# Shaping a minibinder against a Sphingobacteriaceae lysozyme

The surface covered on this Sphingobacteriaceae lysozyme is a helical patch of tyrosines, aliphatic side chains and charged groups, bordered by mostly polar loops. An 87-residue minibinder lies across it, using chiefly helices 1, 4 and 5.

Target sequence: MRPSEKAIQAIKNREKLRLVSYKLPGEKHYTIGWGHYCDRTPELDRPGARISRAQADAFLMQDVLEKTKALNSFLKVDVSQDVYDALVSTLYQYNPKNLYLRYIFERINFGATVPTIAKLISSIPSNKYNKKARKVDALLATTGKVHDIDTIKV

Starting binder: QEEDPDVKEMKRMVRQAVRLQLQREEREGEGSLARKLRRFMREHGISSSIDELLDSDNEDLDQFILGQDFDQDIFVEMLREYFRRRR

Folding the sequences together gives this model.
């Protein structure tokens, strides 16, 4: 399966565009663009690195492709496009091997319903901002609508 | 107020994976997860045992677990065995 524009929009709304590299407290590498982590982009893994909007969009699509390859390897059953887009949006922020995501994928493989999948996504442990992000993803899974993260209350 | 059964199960299974990883590290003489977990406990002022912590309702612990790498093969096999037996 492939992500639709809904998954891309959910990611862009959440990650916000940054054209100059920055480093979050406690992280090993710099971040740039639409949340592109520079662990494998050494030329940008420095203070003050700058990219264009077009480069940011290219990194986004490469990063999304990598996450969808991982997702497709873990899913053993068909899911709706809305569920798939929600999972891609969630997976963009996490190591695909974290325990909470692996649990969710196995519940899907054992026939979890869409309401259950959405509930589990929204219950991944998170700070306040990421709790809003997971609620956006849960609503995408159940309703097919991409809500603005800045209007979500948690 | 009661927590949703599916969410409760997810938390329980994830914490069981932590226990299994710690047990494996002890047998193999490795202590990477144990060291990180004890550092977490010191930073958060937690004086309980690890077993008591894993049984507690602690959101900071849940976020710590989210950030760790685990052996996926062991966890996935545990989950598949668990779901098969629930029939």
């Amino acid at each position: 399966m492939r992500p639709s524009e809904k998954a891309i929009q959910a990611i862009k709304n959440r990650e916000k565009l940054r054209l100059v590299s920055y480093k979050l407290p406690g992280e090993k590498h710099y971040t740039i663009g639409w949340g592109h982590y520079c662990d494998r982009t050494p030329e940008l893994d420095r203070p003050g690195a700058r990219i264009s909007r077009a480069q940011a969009d290219a990194f986004l699509m490469q990063d999304v492709l990598e996450k969808t390859k991982a997702l497709n390897s873990f899913l053993k059953v068909d899911v709706s496009q809305d569920v798939y887009d929600a999972l891609v949006s969630t997976l963009y922020q996490y190591n695909p091997k974290n325990l909470y995501l692996r649990y969710i994928f196995e519940r899907i493989n054992f026939g979890a319903t869409v309401p259950t999948i959405a509930k589990l996504i929204s219950s991944i442990p998170s700070n306040k901002y990421n709790k809003k992000a997971r609620k956006v993803d849960a609503l995408l899974a159940t309703t097919g609508k991409v809500h603005d993260i800045d209007t979500i209350k948690v | 107020q009661e927590e949703d059964p599916d969410v409760k199960e997810m938390k329980r299974m994830v914490r069981q994976a932590v226990r299994l990883q710690l047990q494996r590290e002890e047998r193999e003489g490795e202590g990477s997860l144990a060291r990180k977990l004890r550092r977490f406990m010191r930073e958060h002022g937690i004086s309980s045992s690890i077993d008591e912590l894993l049984d507690s309702d602690n959101e900071d612990l849940d976020q710590f677990i989210l950030g760790q790498d685990f052996d996926q093969d062991i966890f996935v096999e545990m989950l598949r065995e668990y779901f098969r037996r629930r029939r």

All structures and outcomes here come from computation, not from an assay. Each step changes the parent sequence, the best binder so far, and is compared with it.

## Step 1: D4R/M10D/F75Y/V76I

The binder's D4 forms a salt bridge with target K119, and M10 nestles among target Y100, Y103, I104, L120 and S123. Binder F75 rests on target L99, R102 and Y103, while V76 grazes R102 and E106.

With these changes in place, predicted binding falls sharply. No reliable pose emerges, so the new contacts are unknown. Burying aspartate in a largely hydrophobic pocket is a plausible cause, though it is not isolated. The parent sequence stays.

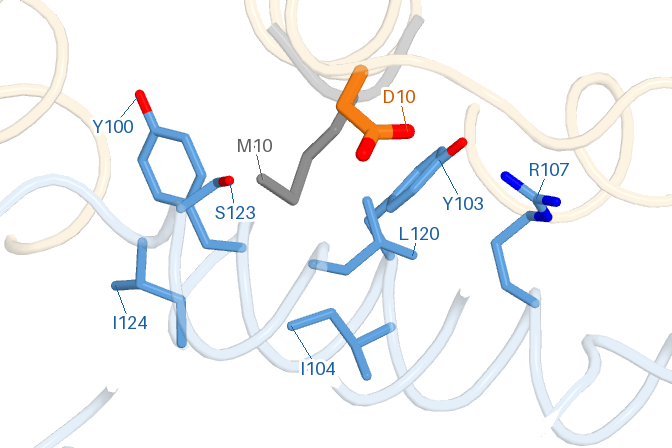
M10D, overlaid on the parent's pose near target Y100, Y103 and L120, with the old side chain gray, the new orange and target residues blue, as in all close-ups. The close-ups each come from a single predicted structure, whose polar contacts are dashed; some don't hold up in repeat predictions, and the text doesn't count them.

## Step 2: L66S/D69E

Binder L66 lies against target Y94, N98, Y100 and I124, and D69 hydrogen-bonds to target N95.

Predicted affinity after L66S/D69E stands above that of the parent sequence. S66 still touches Y100 and hydrogen-bonds to N98 and the P125 backbone. E69 keeps the N95 bond and also leans on that residue. A small polar group may suit this loop edge better than leucine, but either change could contribute. Both carry forward.

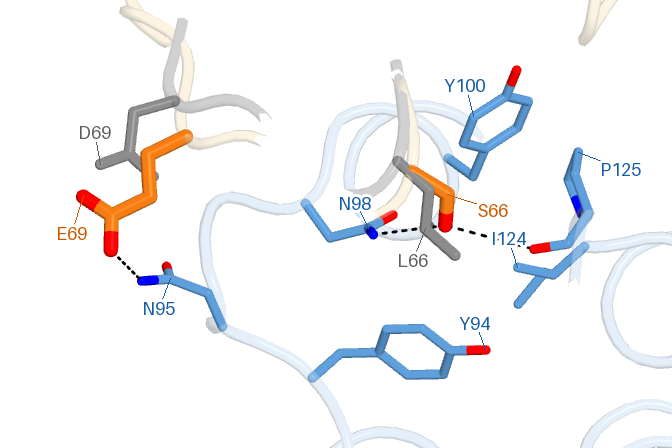
L66S/D69E beside target N95, N98, Y100 and P125.

## Step 3: D6L/F75I

Binder D6 forms salt bridges with target R107 and K119 and touches T116. F75 covers target L99, R102 and Y103.

In this model, the pair appears to leave the binder no better or worse at binding. L6 retains only T116, while I75 keeps phenylalanine's partners, suggesting that these salt bridges and this ring are replaceable. Neither change is kept.

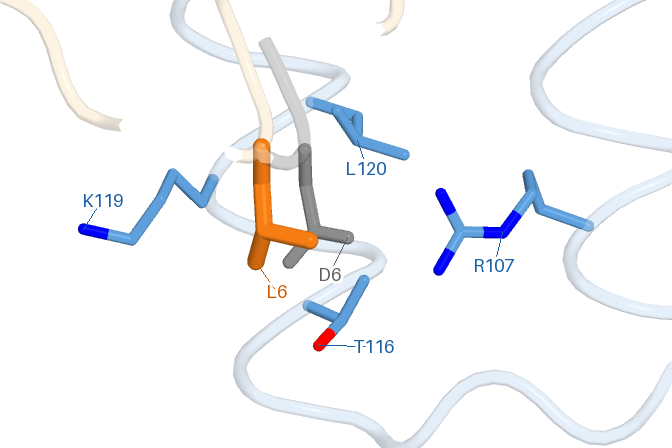
D6L near target R107, T116 and K119.

## Step 4: Q63W/S66I/L79H/R84L

Binder Q63 touches target P125 and S126, and S66 bonds to N98 and P125. L79 sits on target Y103 and E106, and R84 on F110.

With these changes in place, modelled binding drops steeply. W63 extends to N127 and L84 stays on F110, but I66 loses serine's hydrogen bonds and H79 leaves Y103 for F110. Either loss may contribute. The variant is discarded.

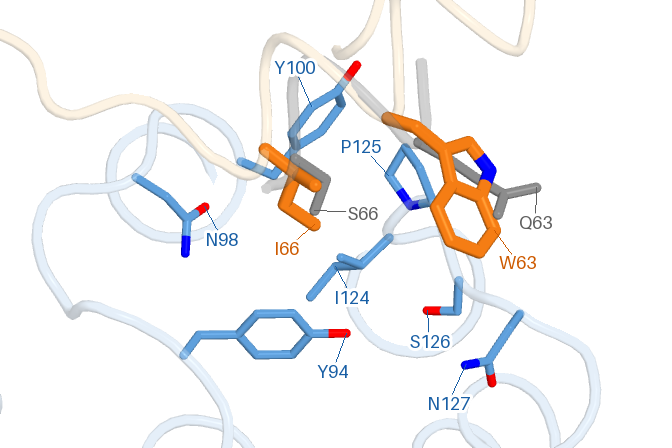
S66I/Q63W near target N98, Y100, P125 and N127.

## Step 5: D4A/D6A

Both binder aspartates pair with target K119, and D6 also pairs with R107.

Computed affinity after D4A/D6A stands level with that of the parent sequence, which remains. A4 has no lasting contact, while A6 touches L120 and bonds to Y103 through its backbone. The lost salt bridges seem to add little, perhaps because water competes for exposed charges.

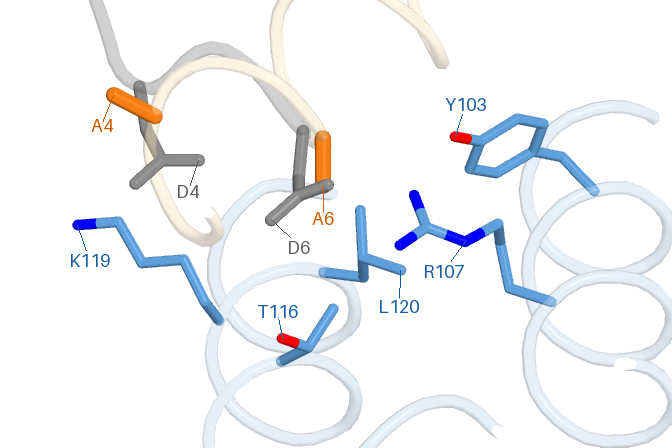
D6A/D4A near target Y103, K119 and L120.

## Step 6: E69S/Q72H/F75W/V76A

Binder E69 bonds to target N95, and Q72 to R102 and the K97 backbone. F75 lies over target L99, R102 and Y103, with V76 skimming R102 and E106.

In this model, binding appears essentially unchanged. S69 touches N95 and K97 without the hydrogen bond, H72 keeps the K97 bond, W75 keeps the same partners, and A76 just brushes R102. Position 75 apparently has room for a larger ring. Nothing carries forward.

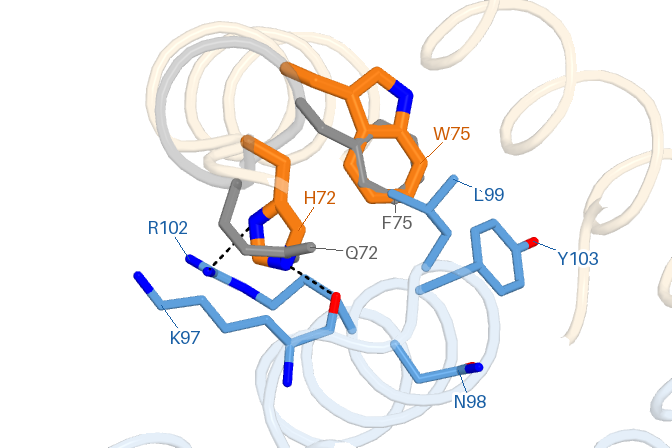
Q72H/F75W near target K97, L99, R102 and Y103.

## Step 7: A17G/E30R/Q72P/R87Q

Binder A17 touches target L99, Q72 bonds to K97 and R102, and R87 rests on F110. E30 has no persistent target contact.

With these changes in place, predicted binding rises. P72 lies against K97 and R102 without glutamine's hydrogen bonds, G17 all but leaves L99, Q87 stays on F110, and R30 remains off the interface. Binder V76 settles against E106, but the contacts do not clearly explain the gain. All four changes join the parent sequence.

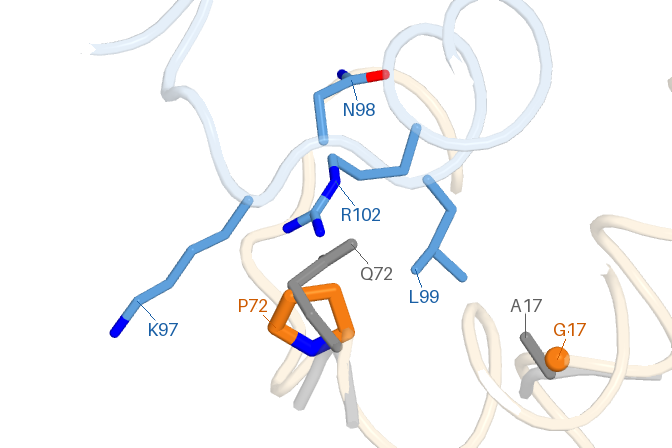
Q72P/A17G near target K97, L99 and R102.

## Step 8: E9R/E69D/F70Y/P72V

Binder E9 hydrogen-bonds to target Y103 and pairs with R107. E69 contacts target N95 and K97, F70 contacts L99, and P72 contacts K97 and R102.

Predicted affinity after these changes matches that of the parent sequence. R9 puts a like charge near R107, D69 still bonds to N95, Y70 adds a backbone bond to K97, and V72 keeps proline's partners. These positions seem permissive, although opposing effects could cancel. The parent stays.

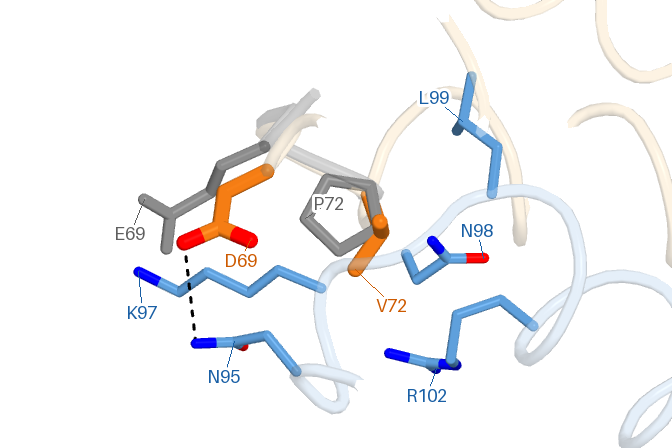
P72V/E69D near target N95, K97 and R102.

## Step 9: D62Y/E69Q/F70Y/L79I

Binder D62 touches target P125, E69 bonds to N95, F70 rests on L99, and L79 spans Y103 and E106.

In this model, the set appears to leave the binder worse at binding. Y62 gains a backbone bond to Y100 and Q69 loses the N95 bond, while Y70 and I79 keep their partners. Isoleucine's different branching may fit less well, but the contacts give no clear explanation. The set is dropped.

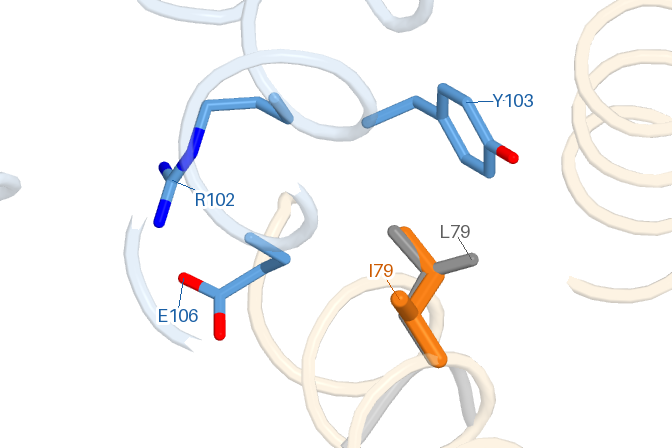
L79I beside target R102, Y103 and E106.

## Step 10: F70M/L79Y

Binder F70 lies on target L99, and L79 on Y103 and E106.

With F70M/L79Y in place, computed binding falls. M70 stays on L99 and Y79 additionally reaches R102, but binder F75 loses Y103 and V76 loses R102. The bulky tyrosine may displace its neighbors, though F70M could share the cost. Neither is retained.

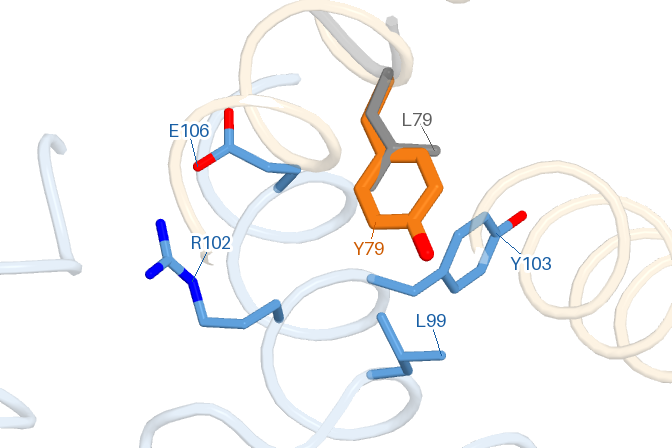
L79Y near target R102, Y103 and E106.

## Step 11: D4N/S66N/F83M/Q87M

Binder D4 pairs with target K119, and S66 bonds to N98 and P125. F83 spans target Y103, E106, R107 and F110, which Q87 also touches.

Expected affinity after these changes is on a par with that of the parent sequence. N4 touches K119 without a salt bridge, N66 bonds to both N98 and P125, and the methionines preserve their predecessors' contacts. Matching polarity at 66 and reach at 83 may be enough. The parent stays.

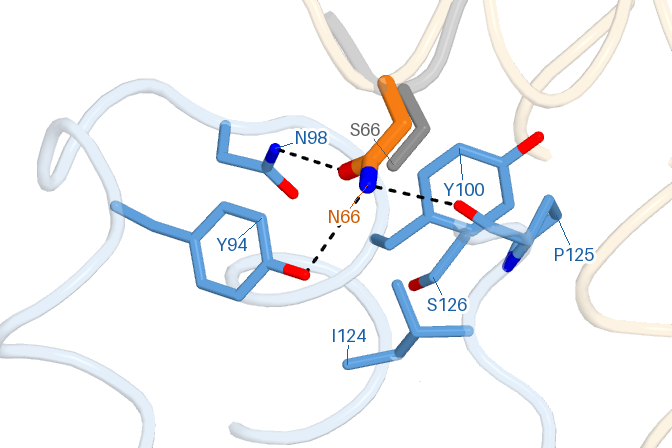
S66N near target N98, Y100 and P125.

## Step 12: D6E/F83V

Binder D6 pairs with target R107 and K119, while F83 covers Y103, E106, R107 and F110.

In this model, the pair appears to weaken binding. E6 keeps the R107 salt bridge but loses K119, V83 reaches only F110, and binder E9 loses its bonds to Y103 and R107. Since position 6 tolerates leucine and alanine, the short valine is the likelier cause. Both changes are discarded.

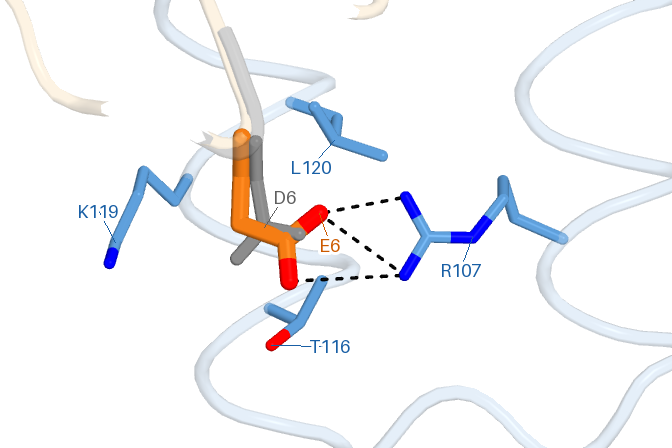
D6E near target R107, T116 and K119.

## Step 13: E69K/P72Q

Binder E69 bonds to target N95, and P72 leans on K97 and R102.

With E69K/P72Q in place, predicted binding stays level. K69 touches N95 without bonding, and Q72 recovers its bonds to K97 and R102. This cautions against crediting proline alone for step 7. The parent sequence is unchanged.

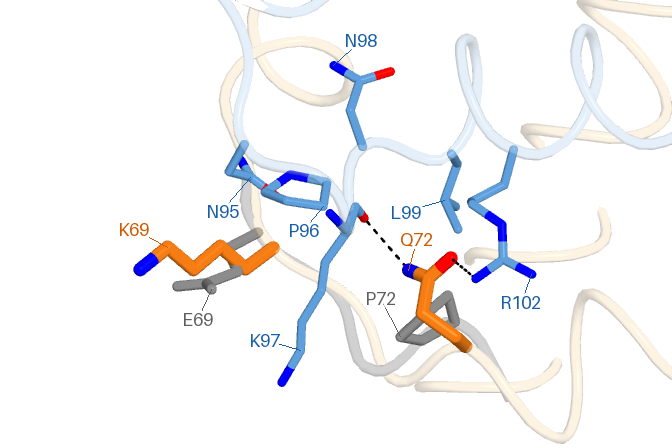
P72Q/E69K near target N95, K97 and R102.

## Step 14: D6N/M10Q/F75G/F83L

Binder D6 pairs with target R107 and K119, and M10 fills the pocket between Y100, Y103, I104, L120 and S123. F75 and F83 flank target Y103.

Modelled affinity after these changes stands far below that of the parent sequence. N6 hydrogen-bonds to R107, and Q10 bonds to the Y100 backbone but loses I104 and S123. G75 makes no lasting contact, and L83 loses Y103. Stripping hydrophobic cover from around Y103 probably outweighs the new bonds. None is kept.

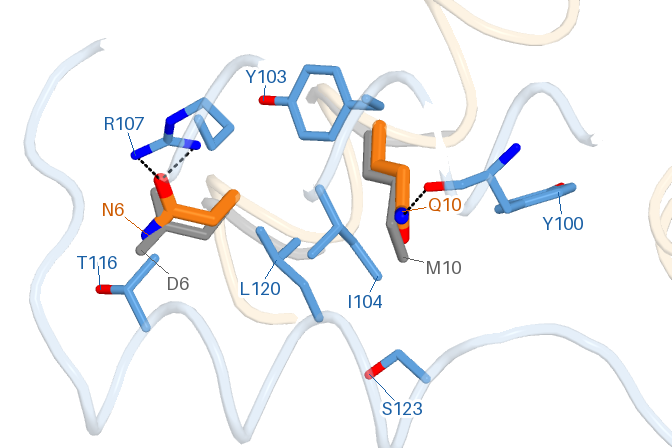
M10Q/D6N near target Y100, Y103, I104 and R107.

## Step 15: E9M/E69R/F70Y/L79R

Binder E9 bonds to target Y103 and R107, and E69 to N95. F70 touches target L99, and L79 touches Y103 and E106.

In this model, the set appears to leave the binder much worse at binding. M9 only grazes Y103, R69 touches N95 without bonding, and Y70 stays on L99. R79 gains a salt bridge with E106 but leaves Y103, while binder P72 and V76 lose contacts. As the other positions tolerate earlier changes, L79R is the leading suspect. The parent stays.

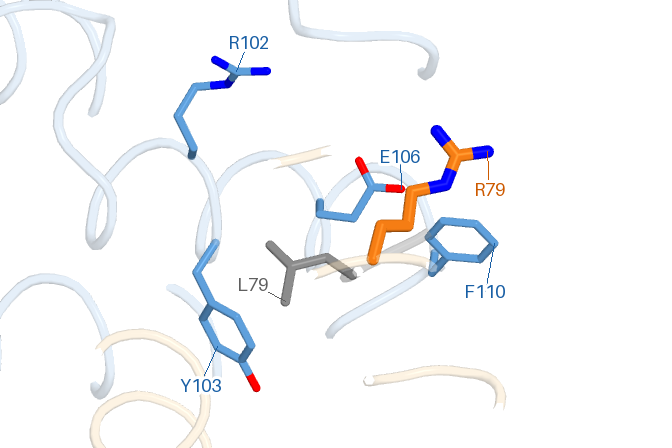
L79R near target R102, Y103 and E106.

## What this target wants

The best design comes from step 7. It carries A17G/E30R/L66S/D69E/Q72P/R87Q and is predicted to bind better than the start, with a confidently modelled interface.

Final binder: QEEDPDVKEMKRMVRQGVRLQLQREEREGRGSLARKLRRFMREHGISSSIDELLDSDNEDLDQFISGQEFDPDIFVEMLREYFRRRQ

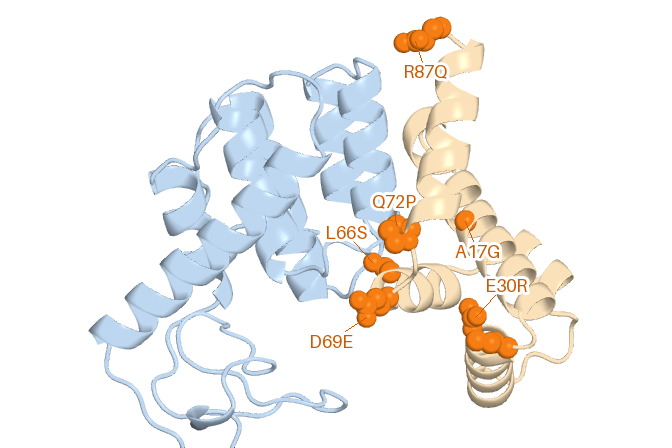
The final complex, with the target pale blue, the binder pale orange and side chains that differ from the start as orange spheres.

The predictions favor hydrophobic cover around target Y103, supplied by binder positions 10, 75, 79 and 83. They favor methionine at 10, a substantial nonpolar residue at 75 (phenylalanine, isoleucine or tryptophan), leucine at 79, and the reach of phenylalanine or methionine at 83. Against target N98 and P125, they favor serine or asparagine at 66. Binder positions 4, 6, 69 and 72 appear flexible, and the salt bridges at 4 and 6 dispensable.

They disfavor polar residues at 10, glycine at 75, valine at 83 and every replacement tried at 79. Each of these comes with other changes, so these preferences remain inferences.